The target is NADH dehydrogenase [ubiquinone] 1 alpha subcomplex assembly factor 3 from Ceratocystidaceae, or possibly one domain of it.

Target sequence: MGSLDVLGNLPVPGSSVTTCTPRGFKLHNGKMTDNGDAIMMFSDHVVRWRPWEHKKMGGHMRILNDKGQLDLPEEVFGVFDVMWPRPDMIIFGSGPSIAPMSPAMRDVFVRLGIRVDVLDTRNAAAQYNLLATERGVEAIAAALFPMGWKDGVGAENA

Starting minibinder: NFEESIYDIAVELFIKLKKNGKIKSAEEFMEKMEEILETMGVKLSKKEIKKLMKRMKEYDEERKRR

Co-folded model of the target and the binder:
């Protein structure tokens, strides 16, 4: 123990993102995705997240509405309905480009009592790493689309 | 390599809800969880769902005996 990096000596969560690639992510715990799946992090767990497969999504890979707003239905965030306690905040990575949330999507998080920050995925991953380390993995969650995400297409072939 | 045990995650979620009085039964939890699993790229067979239900019920019974 020879370091006085006291601000940086907190243990790094296993769910921290070490690499964002066009088709996926590599995490501190050694897990990785490379097939275009999004990921969701909560309580230091990392799971694949494939909201486009939910029937309310209508069989397409669009996450933006016609106004260019993020507009995912509440059902794709259902894991937060079965979580106790719920996190204080979710960090949302919208792929390579940031977009505002639709009013309907914002209302989902108001109902859940969870604050939402939206960033492009690279910056969202960095913010998750910082806040999850500082505030704990129970307080901070994330939902990240891959950096190669193209709306309506996905990221599988990026 | 990414397929961490969704069963362990589901059991953990159930335990926290049950312990805090936020869910009534394993059956109620699984109704919600089946839809959630759809968005996670996980398709559980009927046998796998029954196994998960058994794990949650066994945990709940064991906790009550303590």
């Amino acid at each position: 123990m020879g370091s006085l990096d006291v601000l940086g000596n907190l243990p790094v969560p296993g769910s921290s993102v070490t690499t964002c690639t066009p088709r996926g992510f590599k995490l501190h715990n050694g897990k990785m995705t490379d097939n275009g799946d999004a990921i969701m992090m909560f309580s230091d767990h990392v799971v694949r997240w494939r909201p486009w497969e939910h029937k309310k999504m209508g069989g397409h890979m669009r996450i933006l509405n016609d106004k260019g707003q993020l507009d995912l239905p509440e059902e794709v965030f259902g894991v937060f309905d079965v979580m106790w306690p719920r996190p204080d905040m979710i960090i949302f990575g919208s792929g390579p480009s940031i977009a505002p949330m639709s009013p309907a999507m914002r209302d989902v998080f108001v109902r859940l009592g969870i604050r939402v920050d939206v960033l492009d995925t690279r910056n969202a991953a960095a913010q998750y790493n910082l806040l999850a380390t500082e505030r704990g993995v129970e307080a901070i969650a994330a939902a990240l689309f891959p950096m190669g995400w193209k709306d309506g297409v996905g990221a599988e072939n990026a | 390599n990414f397929e961490e045990s969704i069963y362990d995650i589901a059991v953990e979620l159930f335990i926290k809800l049950k312990k805090n009085g936020k869910i009534k039964s394993a059956e109620e939890f699984m109704e919600k969880m089946e839809e959630i699993l759809e968005t996670m790229g996980v398709k559980l067979s009927k046998k796998e769902i029954k196994k998960l239900m058994k794990r949650m019920k066994e945990y709940d019974e064991e906790r009550k005996r303590r």

Every structure and outcome here is a model's prediction, untested in the lab.

## The loop after helix 2

What do M40→F and V42→R do to the binder? Computed binding stays about the same. F40 keeps the methionine's contacts with target V47 and V79 and adds target M40 and W49, while position 42 stays off the interface. The extra packing brings no net gain, so the starting design remains the baseline.

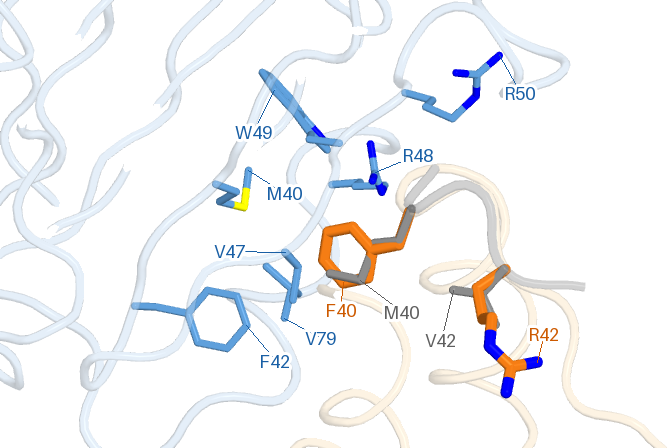
M40→F and V42→R near target V47, W49 and V79, with old side chains in gray, new ones in orange and target residues in blue. Here and below, any dashes link polar atoms that lie close in one sampled model; only those that persist from model to model count as bonds in the text.

## Along helix 1

How do I9→R and N20→Y fare? The variant ranks far worse. R9 hydrogen-bonds to target H45 but gives up the isoleucine's contact with target F42, and Y20 still touches target W84 without the asparagine's hydrogen bond. A charged side chain may be a poor partner for the F42 ring, though both edits could contribute.

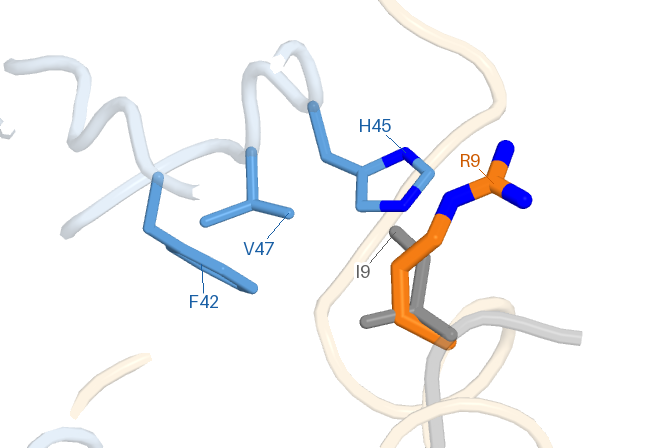
I9→R beside target F42, H45 and V47.

## A loop glycine and helix 3

What about G41→A with D60→E? The modelled interaction gets stronger. The glycine only grazed target R50 and E53, whereas A41 rests against target R48 and R50 and forms a backbone hydrogen bond with R48. Position 60 stays clear of the target, so the likelier explanation is that alanine steadies the loop. Both edits enter the baseline.

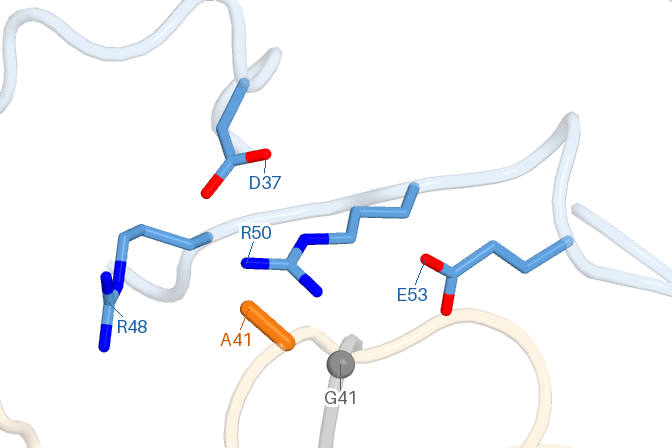
G41→A among target D37, R48, R50 and E53.

## Nonpolar residues around helix 2

What happens with K32→A, E34→L, T39→V and M40→F together? Computed binding goes up, and all four edits are carried forward. V39 keeps the threonine's backbone hydrogen bond to target R50 and its contacts with P51, H54 and V76, and adds W49. F40 holds target V47 and gains W49 and V79.

A32 loses a salt bridge to target D81, and L34 is off the interface. Better packing around target W49 plausibly outweighs that loss, but no single edit can take the credit, and F40 brought no gain in its earlier pairing.

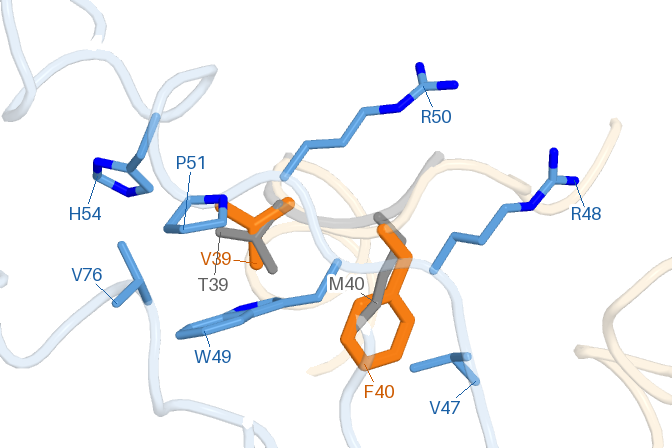
T39→V and M40→F around target V47, W49, P51 and V76.

## Aromatics at 9 and 22

Does the binder benefit from I9→W and K22→Y? No, it is expected to be much weaker. W9 keeps target F42 and H45 and reaches V79, and Y22 adds a hydrogen bond to target W84. However, binder E4 and E12 both lose their hydrogen bonds to target H45, perhaps because the bulky tryptophan disturbs the fit there.

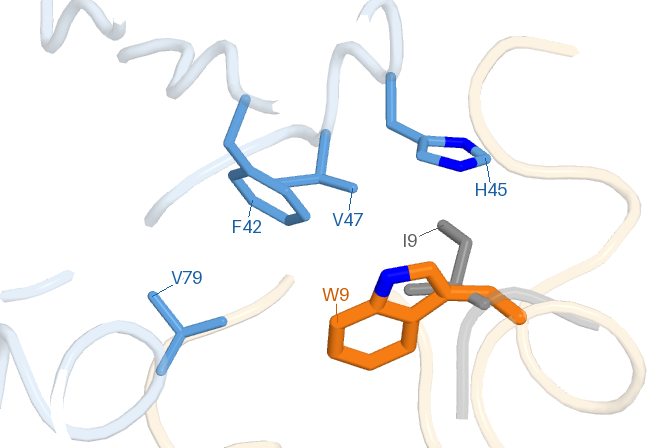
I9→W next to target F42, H45, V47 and V79.

## Moving a lysine

What comes of K22→T plus A41→K? The pair ranks far worse, and the model cannot place the binder with confidence. In the baseline, K22 lies against target W84, and A41 against target R48 and R50. A lysine could be repelled by those arginines, but without a reliable structure that is a guess.

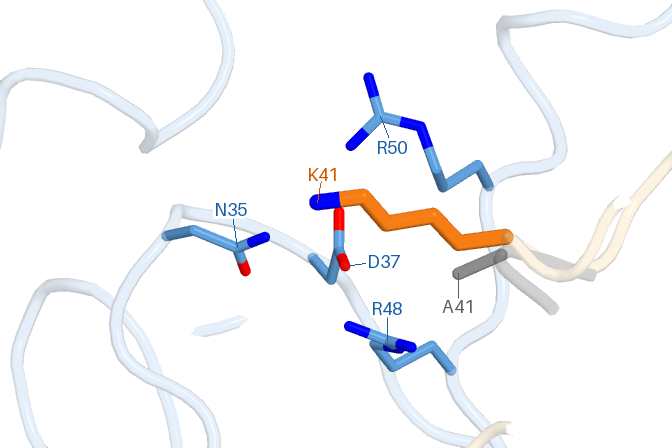
A41→K with target D37, R48 and R50.

## Aliphatic residues at 4 and 17

How does the design respond to E4→L and L17→V? Computed binding drops sharply. E4 touched and hydrogen-bonded to target H45, while L4 makes no lasting contact. Next door, binder E3 loses target V47 and its hydrogen bond to the R48 backbone. V17 still meets target V82, so a loosened N-terminal loop seems the likelier cause.

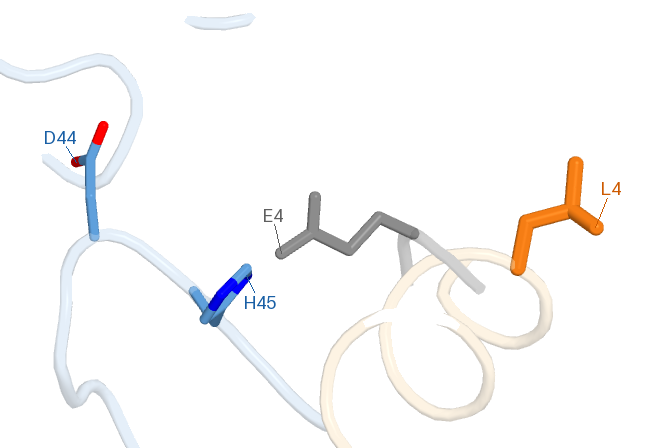
E4→L near target D44 and H45.

## Three glutamates and an isoleucine

What is the effect of E3→A, E4→S, I9→Y and E12→N? The modelled interaction gets much weaker. Y9 retains target F42 and H45, but A3, S4 and N12 all disengage. That removes E3's salt bridge to target R48 and the hydrogen bonds from E4 and E12 to target H45. The shorter, uncharged replacements probably cannot do the glutamates' work.

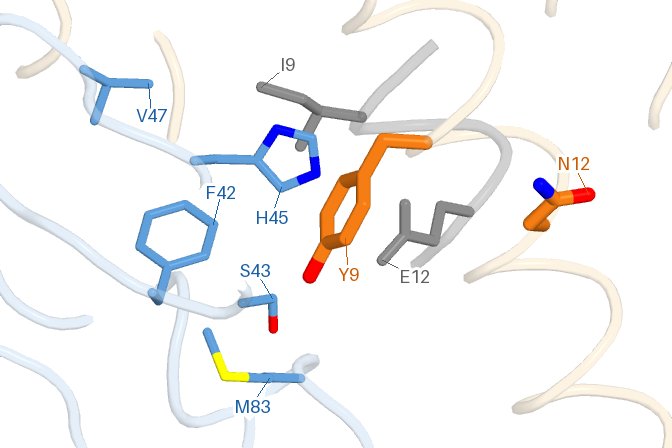
I9→Y and E12→N near target F42, H45 and M83.

## Edits across three segments

Can the binder take E4→L, E12→K, F40→Y and A41→L? This set is predicted to be very harmful, leaving no trustworthy binding mode. It replaces both glutamates that hydrogen-bond to target H45, adds a hydroxyl to the ring beside target V47 and V79, and enlarges the residue next to target R48. Their effects cannot be separated.

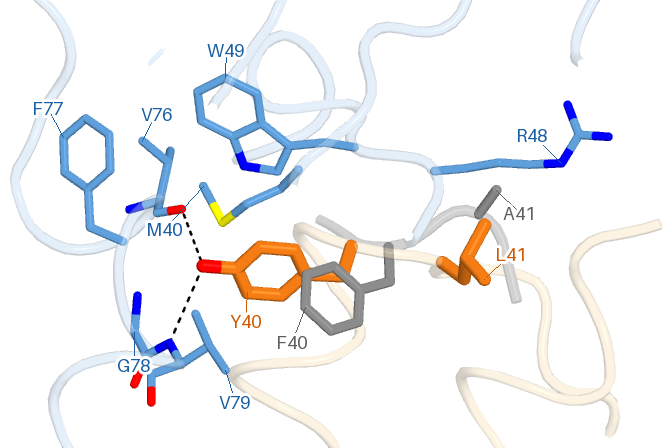
F40→Y and A41→L with target R48, W49, V76 and V79.

## The N-terminus and position 40

Where do N1→D, F2→G, E3→K and F40→N lead? The variant ranks far worse, and the binder shifts position. F2 had nestled among target L27, K31, M32, T33, I39, V46 and R48, with E3 pairing with R48. Now the first three residues all lose touch with the target.

N40 only skims target W49 and residues 75–79, and binder A41 loses its backbone hydrogen bond. Removing both phenyl rings probably takes away the main nonpolar anchors.

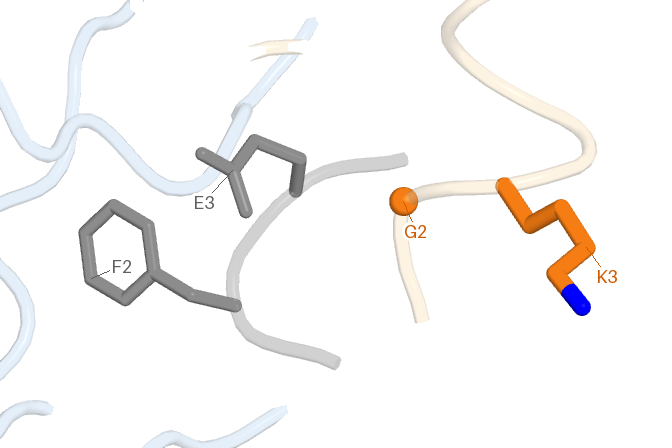
F2→G and E3→K, with the old binder overlaid on the new pose and no target residue near enough to draw.

## Larger side chains

How about F2→Y, I9→Y, V39→M and A41→V? The result is expected to be a far weaker binder. Y2 gains target V47 but loses L27, M32 and I39, suggesting that its hydroxyl suits this nonpolar patch poorly. M39 loses target P51 and H54, and V41 drops the backbone hydrogen bond to target R48. Y9 adds target M83, evidently not enough to compensate.

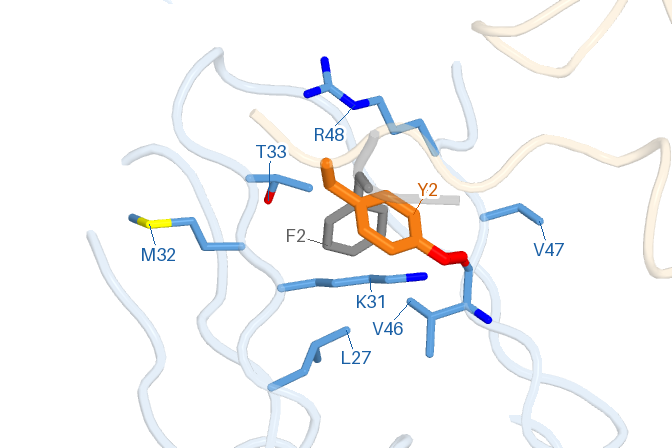
F2→Y among target L27, K31, M32, V46 and R48.

## Two positive charges

What do I6→K and A41→R bring? Computed binding goes down steeply. R41 forms a salt bridge with target E53, but sits near the positive R50 and loses alanine's backbone hydrogen bond to R48. Binder E3 also loses much of its hold on target V47 and R48. Position 6 goes from brushing target V47 to no lasting contact. Disruption around R48 may cost more than the new salt bridge earns.

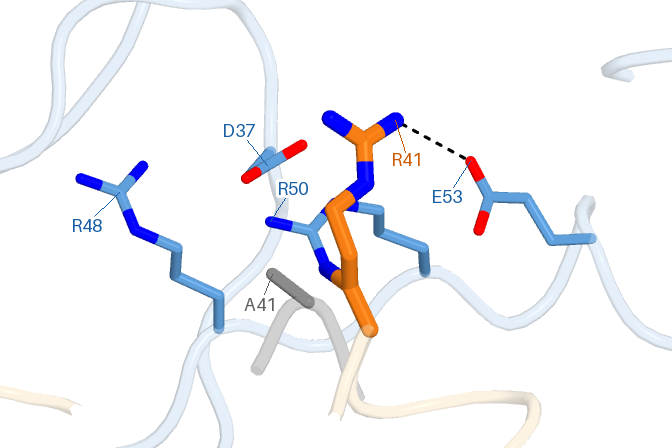
A41→R with target R48, R50 and E53.

## Nonpolar residues at 12 and 41

How do E12→F and A41→V compare with the baseline? They rank far worse. F12 leaves the interface, which ends an unfavorable approach to target E138 but also the hydrogen bond to target H45. V41 keeps alanine's contacts this time, including the backbone bond, so the visible loss is at position 12, though valine may also contribute.

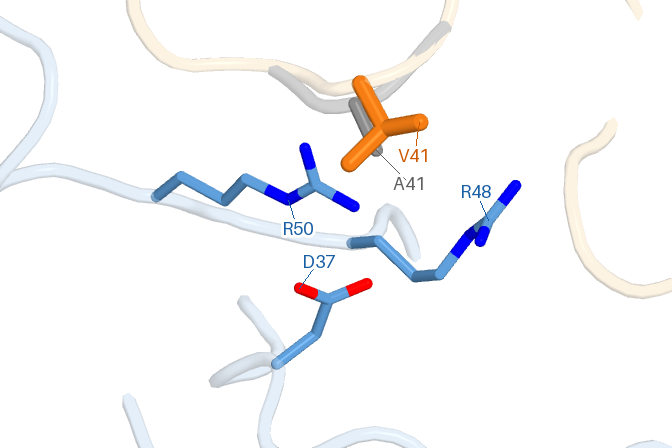
A41→V beside target D37, R48 and R50.

## Within helix 2

What follows from I36→A and E38→K? The pair is predicted to be harmless, with no gain either, so the baseline stays. A36 still meets target G78 and V79 but no longer reaches V82. Position 38 only brushes target E53 with either charge. Both positions appear to have some latitude.

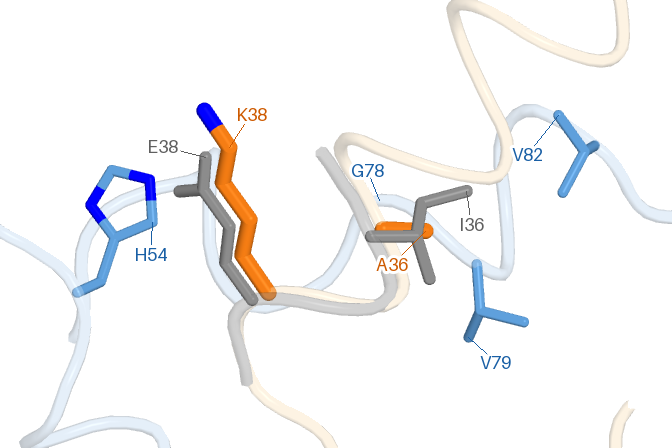
I36→A and E38→K near target H54, G78, V79 and V82.

## Positions 3 and 41

What happens with E3→D and A41→I? The modelled interaction gets weaker. D3 keeps the salt bridge to target R48 but loses glutamate's packing against V47 and R48 and its hydrogen bond to the R48 backbone. I41 preserves alanine's contacts and adds target D37. The shorter acid may lack the necessary reach, although isoleucine cannot be cleared.

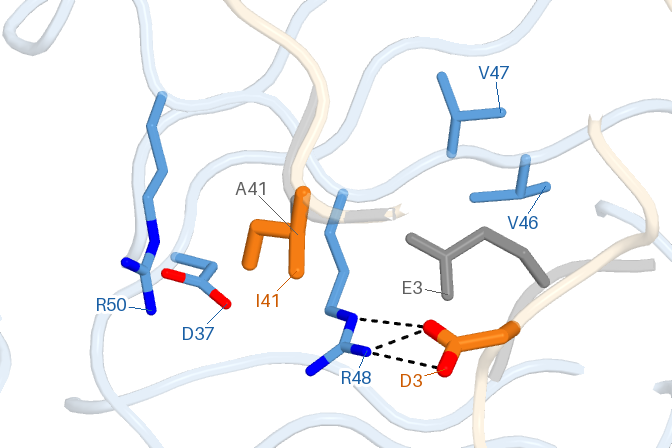
A41→I and E3→D around target D37, V47, R48 and R50.

## Where helix 1 turns

Do N20→Y and K22→R make a difference? Computed binding is essentially unchanged, and neither edit is kept. Both positions still lie against target W84, and Y20 also reaches P85. Tolerance of Y20 here points to I9→R as the main problem in their earlier pairing, although the baseline has changed since.

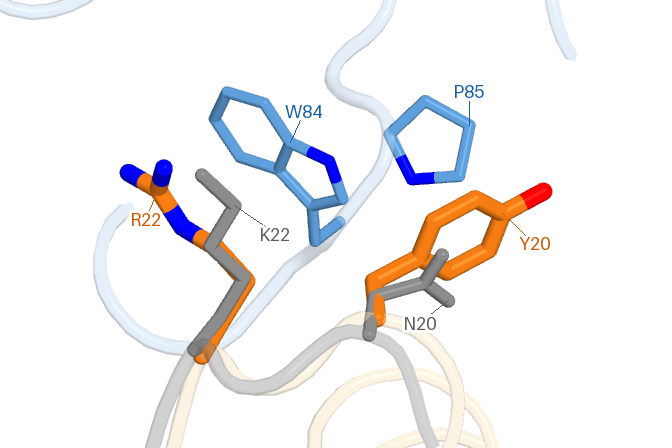
N20→Y and K22→R beside target W84 and P85.

## What this target wants

The best design carries K32→A, E34→L, T39→V, M40→F, G41→A and D60→E. It ranks better than the start, and its interface is predicted with confidence.

Its sequence is: NFEESIYDIAVELFIKLKKNGKIKSAEEFMEAMLEILEVFAVKLSKKEIKKLMKRMKEYEEERKRR

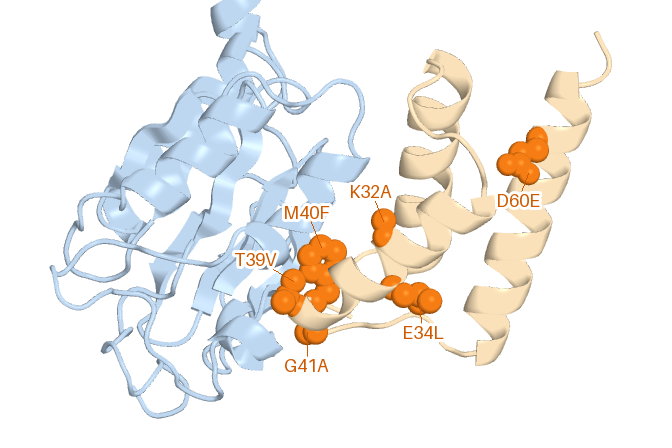
The whole final complex, with the target in pale blue, the binder in pale orange and side chains that differ from the start as orange spheres.

The predictions favor a binder that grips the target strand running from H45 to W49, and the patches beside it, with both its N-terminal loop and residues 39–41. Phenylalanine suits position 2, against target L27, M32 and I39. Valine at 39 and phenylalanine at 40 cover target W49 and the neighboring valines. Alanine is favored at 41, where the backbone bonds to target R48; every variant with something larger there ranked worse, though always alongside other edits.

The modelled interface also favors glutamate at 3 for target R48, glutamates at 4 and 12 for target H45, and isoleucine at 9 against target F42. Binder positions 20, 22, 36 and 38 look more forgiving.

The changes to avoid, by these predictions, are positive charge at 41, aromatic or charged residues at 9, polar groups at 2 and 40, and any trade of the glutamates' hydrogen bonds for extra bulk.